# A nanobody against aldoketomutase, edit by edit

The target was aldoketomutase from Coriobacteriia.

Target sequence: MKARFVHRCTHVLDKEATIAFYEKALGFRVVREKGPEDGSWTNTFMVNDESPFELELTWNRGYTEPYENGGKDTHIAFRVDDYDVYHALHDEMGCIVRENPRMGLYFITDPDGQWIEILPEQ

Starting nanobody (VHH), numbered sequentially along the chain: QWQLVESGGGLVQAGGSLRLSCTASGFTSSPFYTAWYRQTAGNEREWVAFIFGKRGTLYAKSVKGRFTISRDNAKNTVYLQMNSLKPEDTAVYYCATRTASSSLNVLQHWGQGTPVTVSS

Predicted complex (target, then binder):
Amino acid sequence: MKARFVHRCTHVLDKEATIAFYEKALGFRVVREKGPEDGSWTNTFMVNDESPFELELTWNRGYTEPYENGGKDTHIAFRVDDYDVYHALHDEMGCIVRENPRMGLYFITDPDGQWIEILPEQ
Amino acid sequence: QWQLVESGGGLVQAGGSLRLSCTASGFTSSPFYTAWYRQTAGNEREWVAFIFGKRGTLYAKSVKGRFTISRDNAKNTVYLQMNSLKPEDTAVYYCATRTASSSLNVLQHWGQGTPVTVSS
Repeated sequence: MKARFVHRCTHVLDKEATIAFYEKALGFRVVREKGPEDGSWTNTFMVNDESPFELELTWNRGYTEPYENGGKDTHIAFRVDDYDVYHALHDEMGCIVRENPRMGLYFITDPDGQWIEILPEQ
Repeated sequence: QWQLVESGGGLVQAGGSLRLSCTASGFTSSPFYTAWYRQTAGNEREWVAFIFGKRGTLYAKSVKGRFTISRDNAKNTVYLQMNSLKPEDTAVYYCATRTASSSLNVLQHWGQGTPVTVSS
């Protein structure tokens, strides 16, 4: 029996803002979008060139209050090849929420407060 | 108690400029970002721009290159500089600020809005 891990979903208040964040911060691009013709919701799928694993962004029309997505109690993680370059980018973006220089890692957050761990390649 | 007050709206000719201000008071925790939205009658609010920290900025495609968001931390104020205004930019402009929740997630606070009218 086989199970393949394919995506992580997060609910987003601002679809365009979140797409722009992941494009700039982690090199993602949109690969497809699903939703009914009336536009009441959309699921936007993003990838970068380093993995087939998808980030799914769920947007619901009319939602204006933050989703309960776990905040700091959950995170996704990335290893990056140019750690200092990525750190400088994320510092310039102002999205770094926690530094751990002793362990050689830091966290950024997306527009909905999703925590993202950034680690160097070994 | 958090309060956000927008100002700087008004009537302007197409091609003109306005600078909106969003001033925050009553913080009990630091906000991690501030965003501008706009709303026309009968439509949903749409995102315009947002700022993380001092200079981490993102823009909606409809305003990129024309609008600039910036922050003055000494005044607890976020600005939206709107240049090359078009009649399509006519809307009530709102700011919103997000902070960490004591429970699980972020809290969002809204201002009351400042109307902008761009005449042709």

Structures and effects alike were computed rather than measured, with each edit judged by comparing predicted interfaces.

## CDR1 and the other binding loops

In trial 1, the edit F32S was predicted to diminish binding greatly relative to the starting design, the first baseline. The binder's Phe32, in CDR1, had rested against target Thr109. With serine there, the nanobody could not be placed reliably on the target. A small polar side chain probably could not replace the packing of the ring.

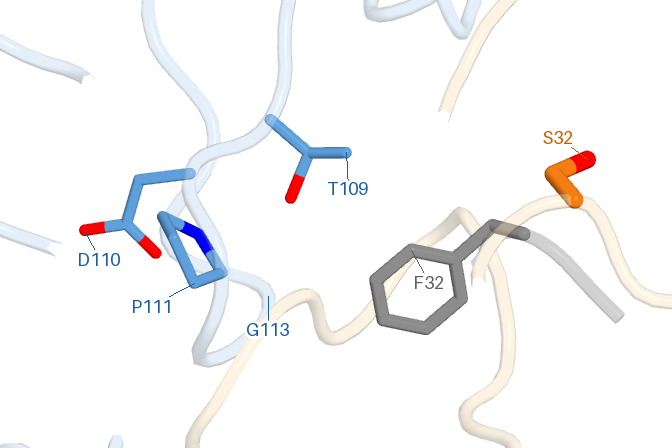
F32S overlaid on the baseline pose, with the old side chain in gray, the new one in orange, and target Thr109, Asp110, Pro111 and Gly113 in blue. These views use one predicted model apiece and draw its polar contacts as dashes; some don't hold up in repeat predictions, and the text doesn't count them.

Trial 2 combined Y33E, F52Y and R98P, and scored far below the baseline. In the binder, Tyr33 of CDR1 had only grazed the target, while Phe52 of CDR2 had packed against target Phe21 and Met93. Arg98 of CDR3 had formed salt bridges with target Asp14 and Asp112. Removing that positive charge while adding an acid nearby may have been costly, but the pose was uncertain and the effects were inseparable.

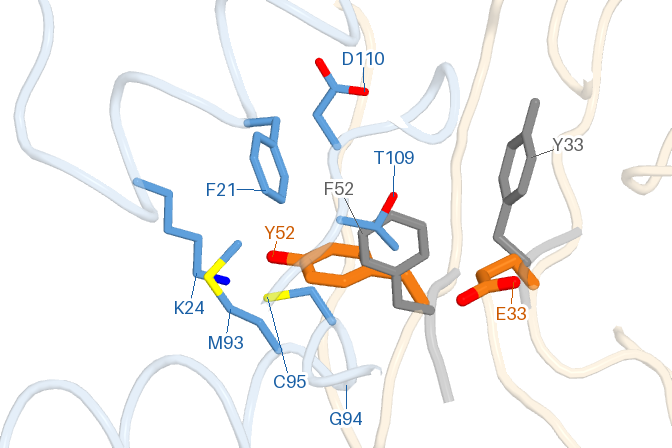
F52Y and Y33E overlaid on the baseline pose, with target residues including Phe21, Met93 and Asp110.

Predicted affinity was lower for trial 3, which made Y33T, F52Y and N105S. Asn105 of CDR3 had lain against target Glu68 and hydrogen-bonded to the backbone of target Gly71. No dependable pose emerged. The loss was milder than in trial 2, which shared F52Y, perhaps because binder Arg98 remained or because position 33 stayed uncharged.

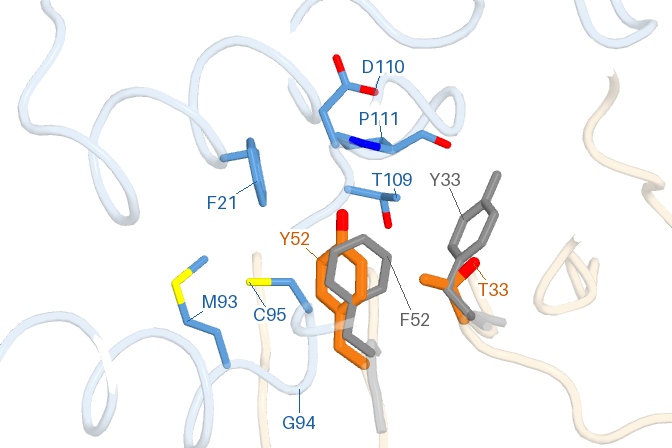
F52Y and Y33T, with target residues including Phe21, Met93 and Pro111.

Trial 4, with R55V, L58S and N105R, was computed to be strongly unfavorable. Besides changing Asn105 in CDR3, it replaced two CDR2 residues: Arg55, which had paired with target Glu92, and Leu58, which had touched target Ala20. The modelled complex was too uncertain to show which change mattered.

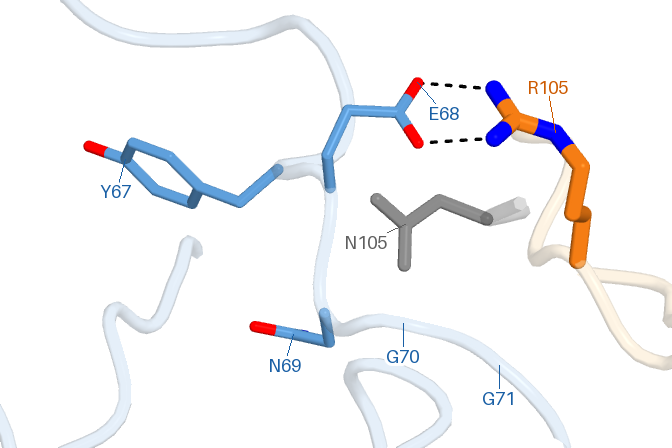
N105R beside the target stretch from Tyr67 to Gly71.

F32I, F50W and G56T, made together in trial 5, scored far below the baseline. In CDR2, Phe50 had sat against target Ala17, and Gly56 had made no lasting contact. Larger side chains might have crowded these sites, or isoleucine might have been a poor substitute for the binder's Phe32 ring. Without a settled pose, both ideas remained conjecture.

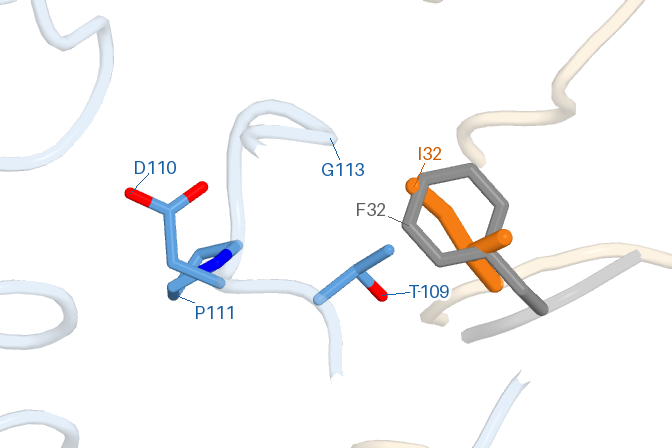
F32I with target Thr109, Asp110, Pro111 and Gly113.

## CDR2 and the target helix around Phe21

Trial 6 made L58A alone, which was predicted to boost binding. Where the binder's leucine had packed against target Ala20, alanine only brushed that residue and target Lys24. Contacts appeared elsewhere, however: binder Phe50 reached target Phe21, binder Phe52 reached target Pro111, and Leu104 of CDR3 reached target Lys72. Shortening one side chain may have let the rest of the surface settle closer. This variant became the baseline.

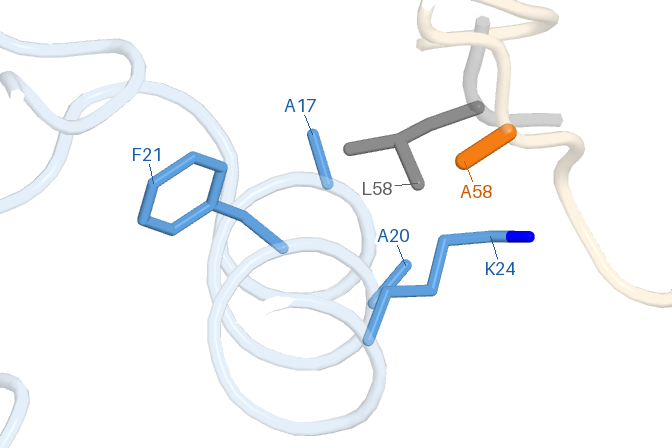
L58A with target Ala17, Ala20, Phe21 and Lys24.

For Y33A, F52N and L104N in trial 7, predicted affinity was much lower. Binder Phe52 had occupied a site lined by target Phe21, Gly94, Cys95, Asp110 and Pro111, while binder Tyr33 and Leu104 had met target Pro111 and Lys72, respectively. Each edit removed nonpolar surface, a plausible reason why no reliable pose was found.

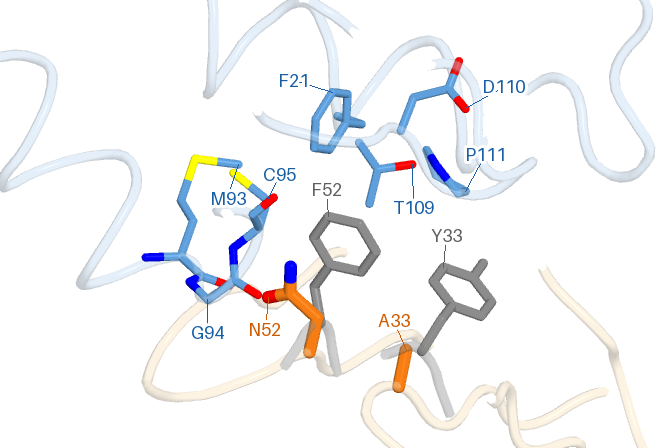
F52N and Y33A overlaid on the baseline pose, with target residues including Phe21, Cys95 and Pro111.

## The target surface from Thr109 to Trp115

The edit in trial 8, A100F, was computed to be strongly favorable. Ala100 of CDR3 had had no consistent partner, whereas phenylalanine lay across target Thr109, Gly113 and Trp115. Binder Leu104 also gained contact with that tryptophan. Glycine leaves its backbone open to a flat ring, and tryptophan offers a broad nonpolar face, so the new side chain probably covered a patch that alanine could not reach. A100F joined L58A in the baseline.

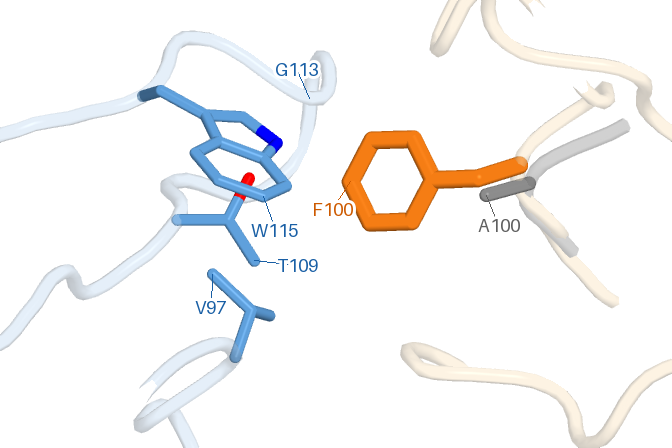
A100F with target Val97, Thr109, Gly113 and Trp115.

Trial 9 introduced F32Y and scored far below the baseline. Binder Phe32 had packed against target Thr109 and Gly113. Tyrosine instead leaned on target Pro111 and hydrogen-bonded to its backbone, and binder Phe100 lost contact with target Trp115. Accommodating the hydroxyl apparently disturbed packing that was worth more than the new hydrogen bond.

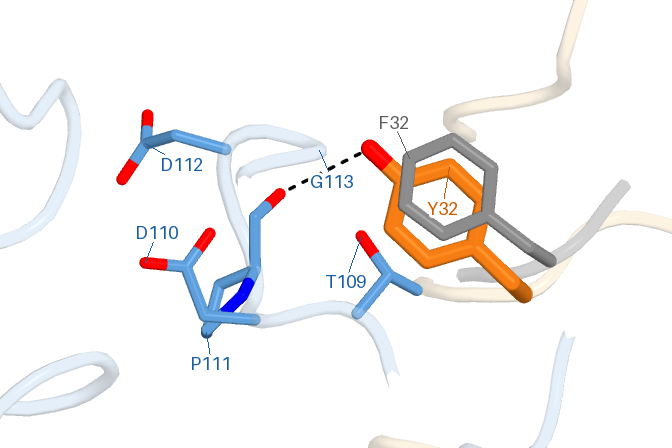
F32Y beside the target stretch from Thr109 to Gly113.

## The combined face of CDR2 and CDR3

In trial 10, F52E, R98V and L104F were predicted to diminish binding sharply. The first edit put a charge at a largely nonpolar site. The second removed the arginine that had paired with target Asp14, and the third enlarged a residue lying against target Gly71, Lys72 and Trp115. Any of these could have contributed, and the variant's placement was unresolved.

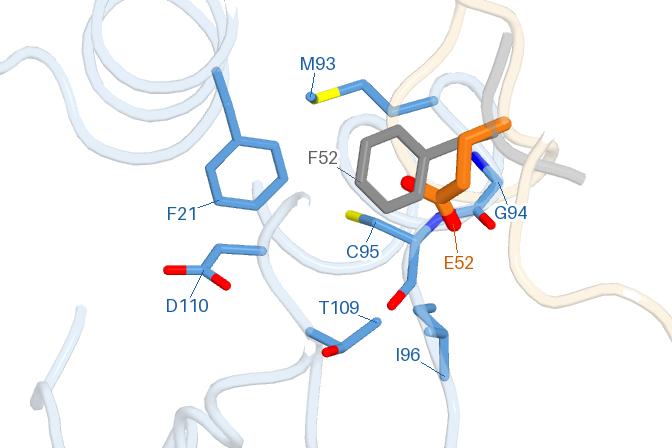
F52E overlaid on the baseline pose, with target residues including Phe21, Cys95 and Asp110.

Predicted affinity was also far lower with R55V, F100Y and L104G in trial 11. Binder Val55 still touched target Glu92 but could not form a salt bridge, and binder Gly104 kept only faint contact with target Gly71 and Lys72. Binder Tyr100 hydrogen-bonded to target Thr109, Trp115 and the Gly113 backbone, while binder Arg98 gained a salt bridge with target Asp112. As in trial 9, new polar contacts did not seem to repay what was lost, although no single edit could be blamed.

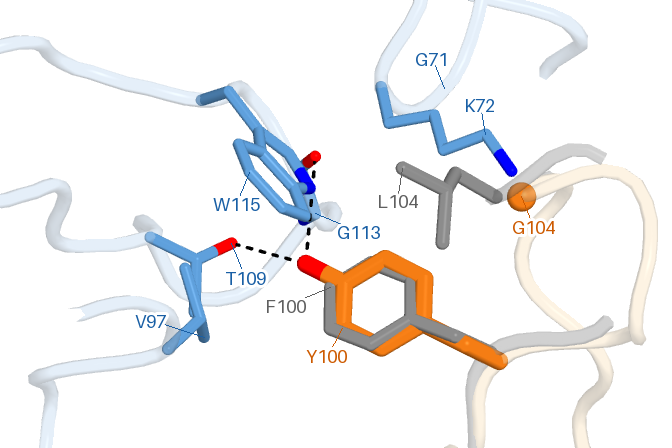
F100Y and L104G, with target residues including Lys72, Thr109, Gly113 and Trp115.

Trial 12 tested F52N by itself, and the change was computed to be highly unfavorable. The binder's ring had contacted target Phe21, Gly94, Cys95, Thr109, Asp110 and Pro111, bridging parts of the chain that are distant in sequence. With asparagine, the complex had no well-defined arrangement. A small amide, which needs hydrogen-bond partners when buried, was probably ill suited to filling this site.

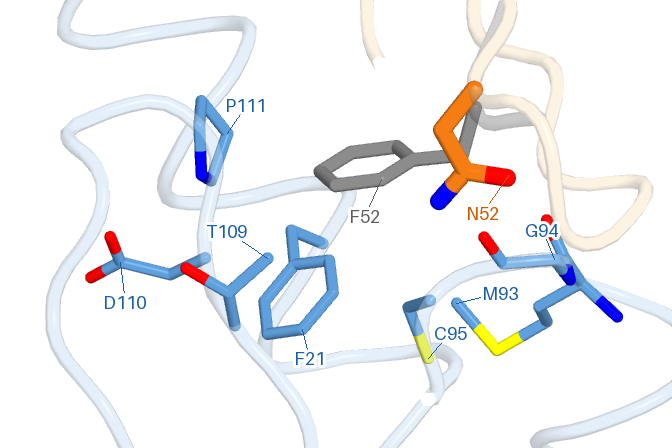
F52N overlaid on the baseline pose, with target residues including Phe21, Gly94, Cys95 and Pro111.

Trial 13 combined F52L, R55Y and L104G, and scored far below the baseline. Binder Leu52 retained only target Phe21 as a partner, suggesting that size and shape mattered as well as hydrophobicity. Yet binder Tyr55 also lacked the salt bridge to target Glu92, binder Gly104 hardly reached the target, and framework Trp110 lost its hydrogen bond to target Glu65. The cost could therefore have been shared, and binder Arg98's added contacts with target Leu13 and Asp112 did not offset it.

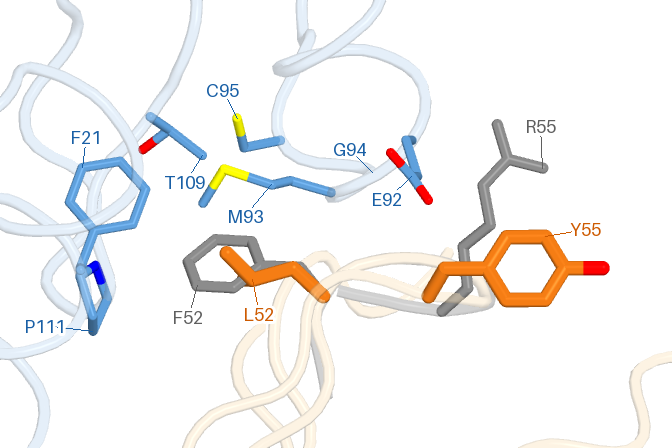
F52L and R55Y, with target residues including Phe21, Glu92, Met93 and Pro111.

## CDR2 and the target helix end at Asp91 to Gly94

R55N, S101D and N105R, in trial 14, were together predicted to boost binding. Binder Asn55 gave up the salt bridge with target Glu92 but still packed against it and hydrogen-bonded to it, and its backbone bonded to the backbones of target Glu92 and Met93. Neither Asp101 nor Arg105 of CDR3 held a persistent contact. A closer fit of CDR2 to the helix end was thus a plausible explanation, though R55N was never tested alone. All three edits entered the baseline.

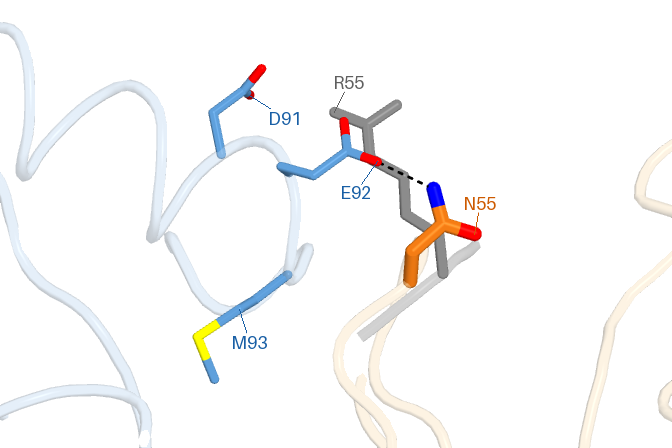
R55N with target Asp91, Glu92 and Met93.

With K54I in trial 15, predicted affinity was lower. Lys54 of CDR2 had formed a salt bridge with target Asp91, shared a backbone hydrogen bond with target Met93 and rested on target Gly94. Isoleucine maintained none of these. Binder Gly53 also lost its backbone bond to target Gly94, although the backbone of binder Thr57 gained one to target Lys24. The lysine's charge may have helped hold the loop in place.

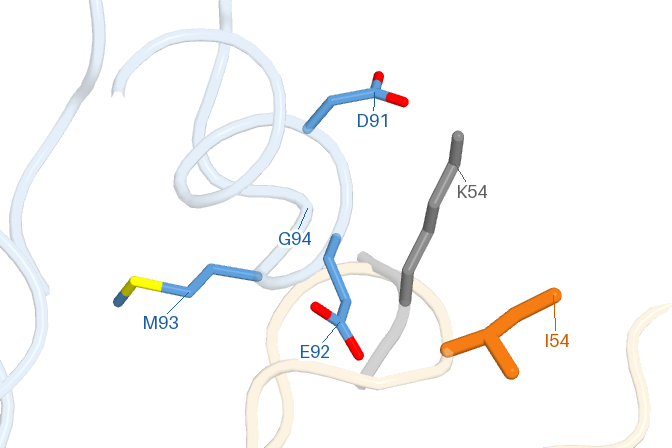
K54I with target Asp91, Glu92, Met93 and Gly94.

Trial 16 made K54S, which was computed to be unfavorable. Serine likewise found no regular partner. Binder Phe52 gained contact with target Gly94, but hydrogen bonds were lost between binder Gly53 and target Gly94, and between binder Asn55 and target Glu92. Since both a nonpolar and a small polar replacement fell short, lysine's reach and positive charge were the likely missing features.

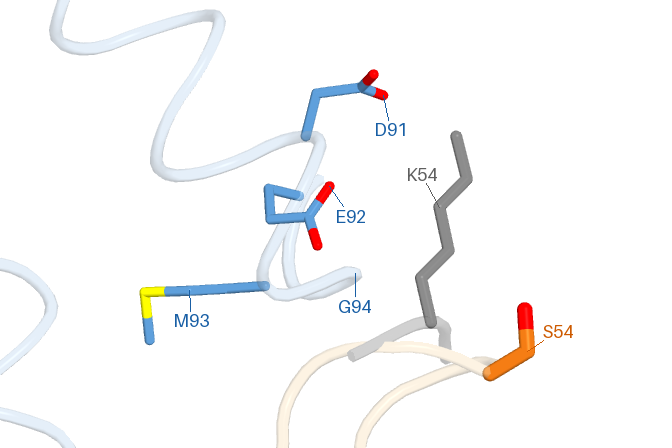
K54S with target Asp91, Glu92, Met93 and Gly94.

## The interface as a whole

The best design was that of trial 14, which carried R55N, L58A, A100F, S101D and N105R and scored far above the start.

Its sequence: QWQLVESGGGLVQAGGSLRLSCTASGFTSSPFYTAWYRQTAGNEREWVAFIFGKNGTAYAKSVKGRFTISRDNAKNTVYLQMNSLKPEDTAVYYCATRTFDSSLRVLQHWGQGTPVTVSS

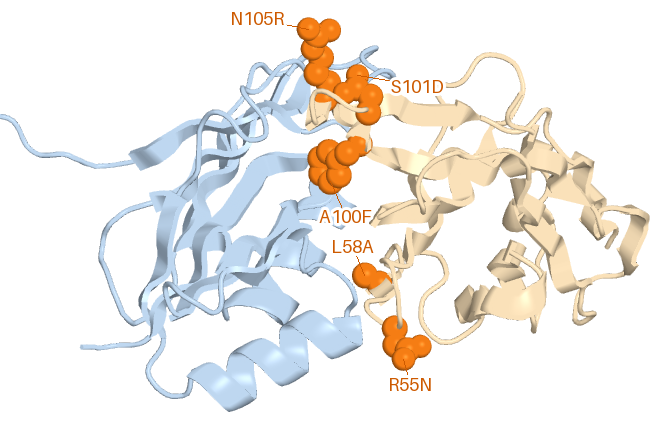
The final complex, with the target in pale blue, the binder in pale orange and the side chains that differ from the start as orange spheres.

The predictions favored a binder with phenylalanine at position 52, between target Phe21 and Pro111, and at positions 32 and 100, over target Thr109 and Gly113. In CDR2 they also favored a small alanine at 58 and a lysine at 54 that could reach target Asp91. Single edits supported each of these preferences.

Evidence from combined edits was less direct, but pointed to binder Asn55 at the helix end, binder Arg98 opposite target Asp14, and binder Leu104 against target Lys72 and Trp115. Framework Tyr37, Glu44 and Trp47 contacted target Asp14, Arg61 and Ala17, respectively, but were never varied.

The predictions disfavored trading the central rings for small polar side chains, adding a hydroxyl at binder position 32, or removing the charge at binder position 54. Overall, they favored close nonpolar packing supported by complementary charges and backbone hydrogen bonds, and did not reward extra polar contacts that came at the expense of that packing.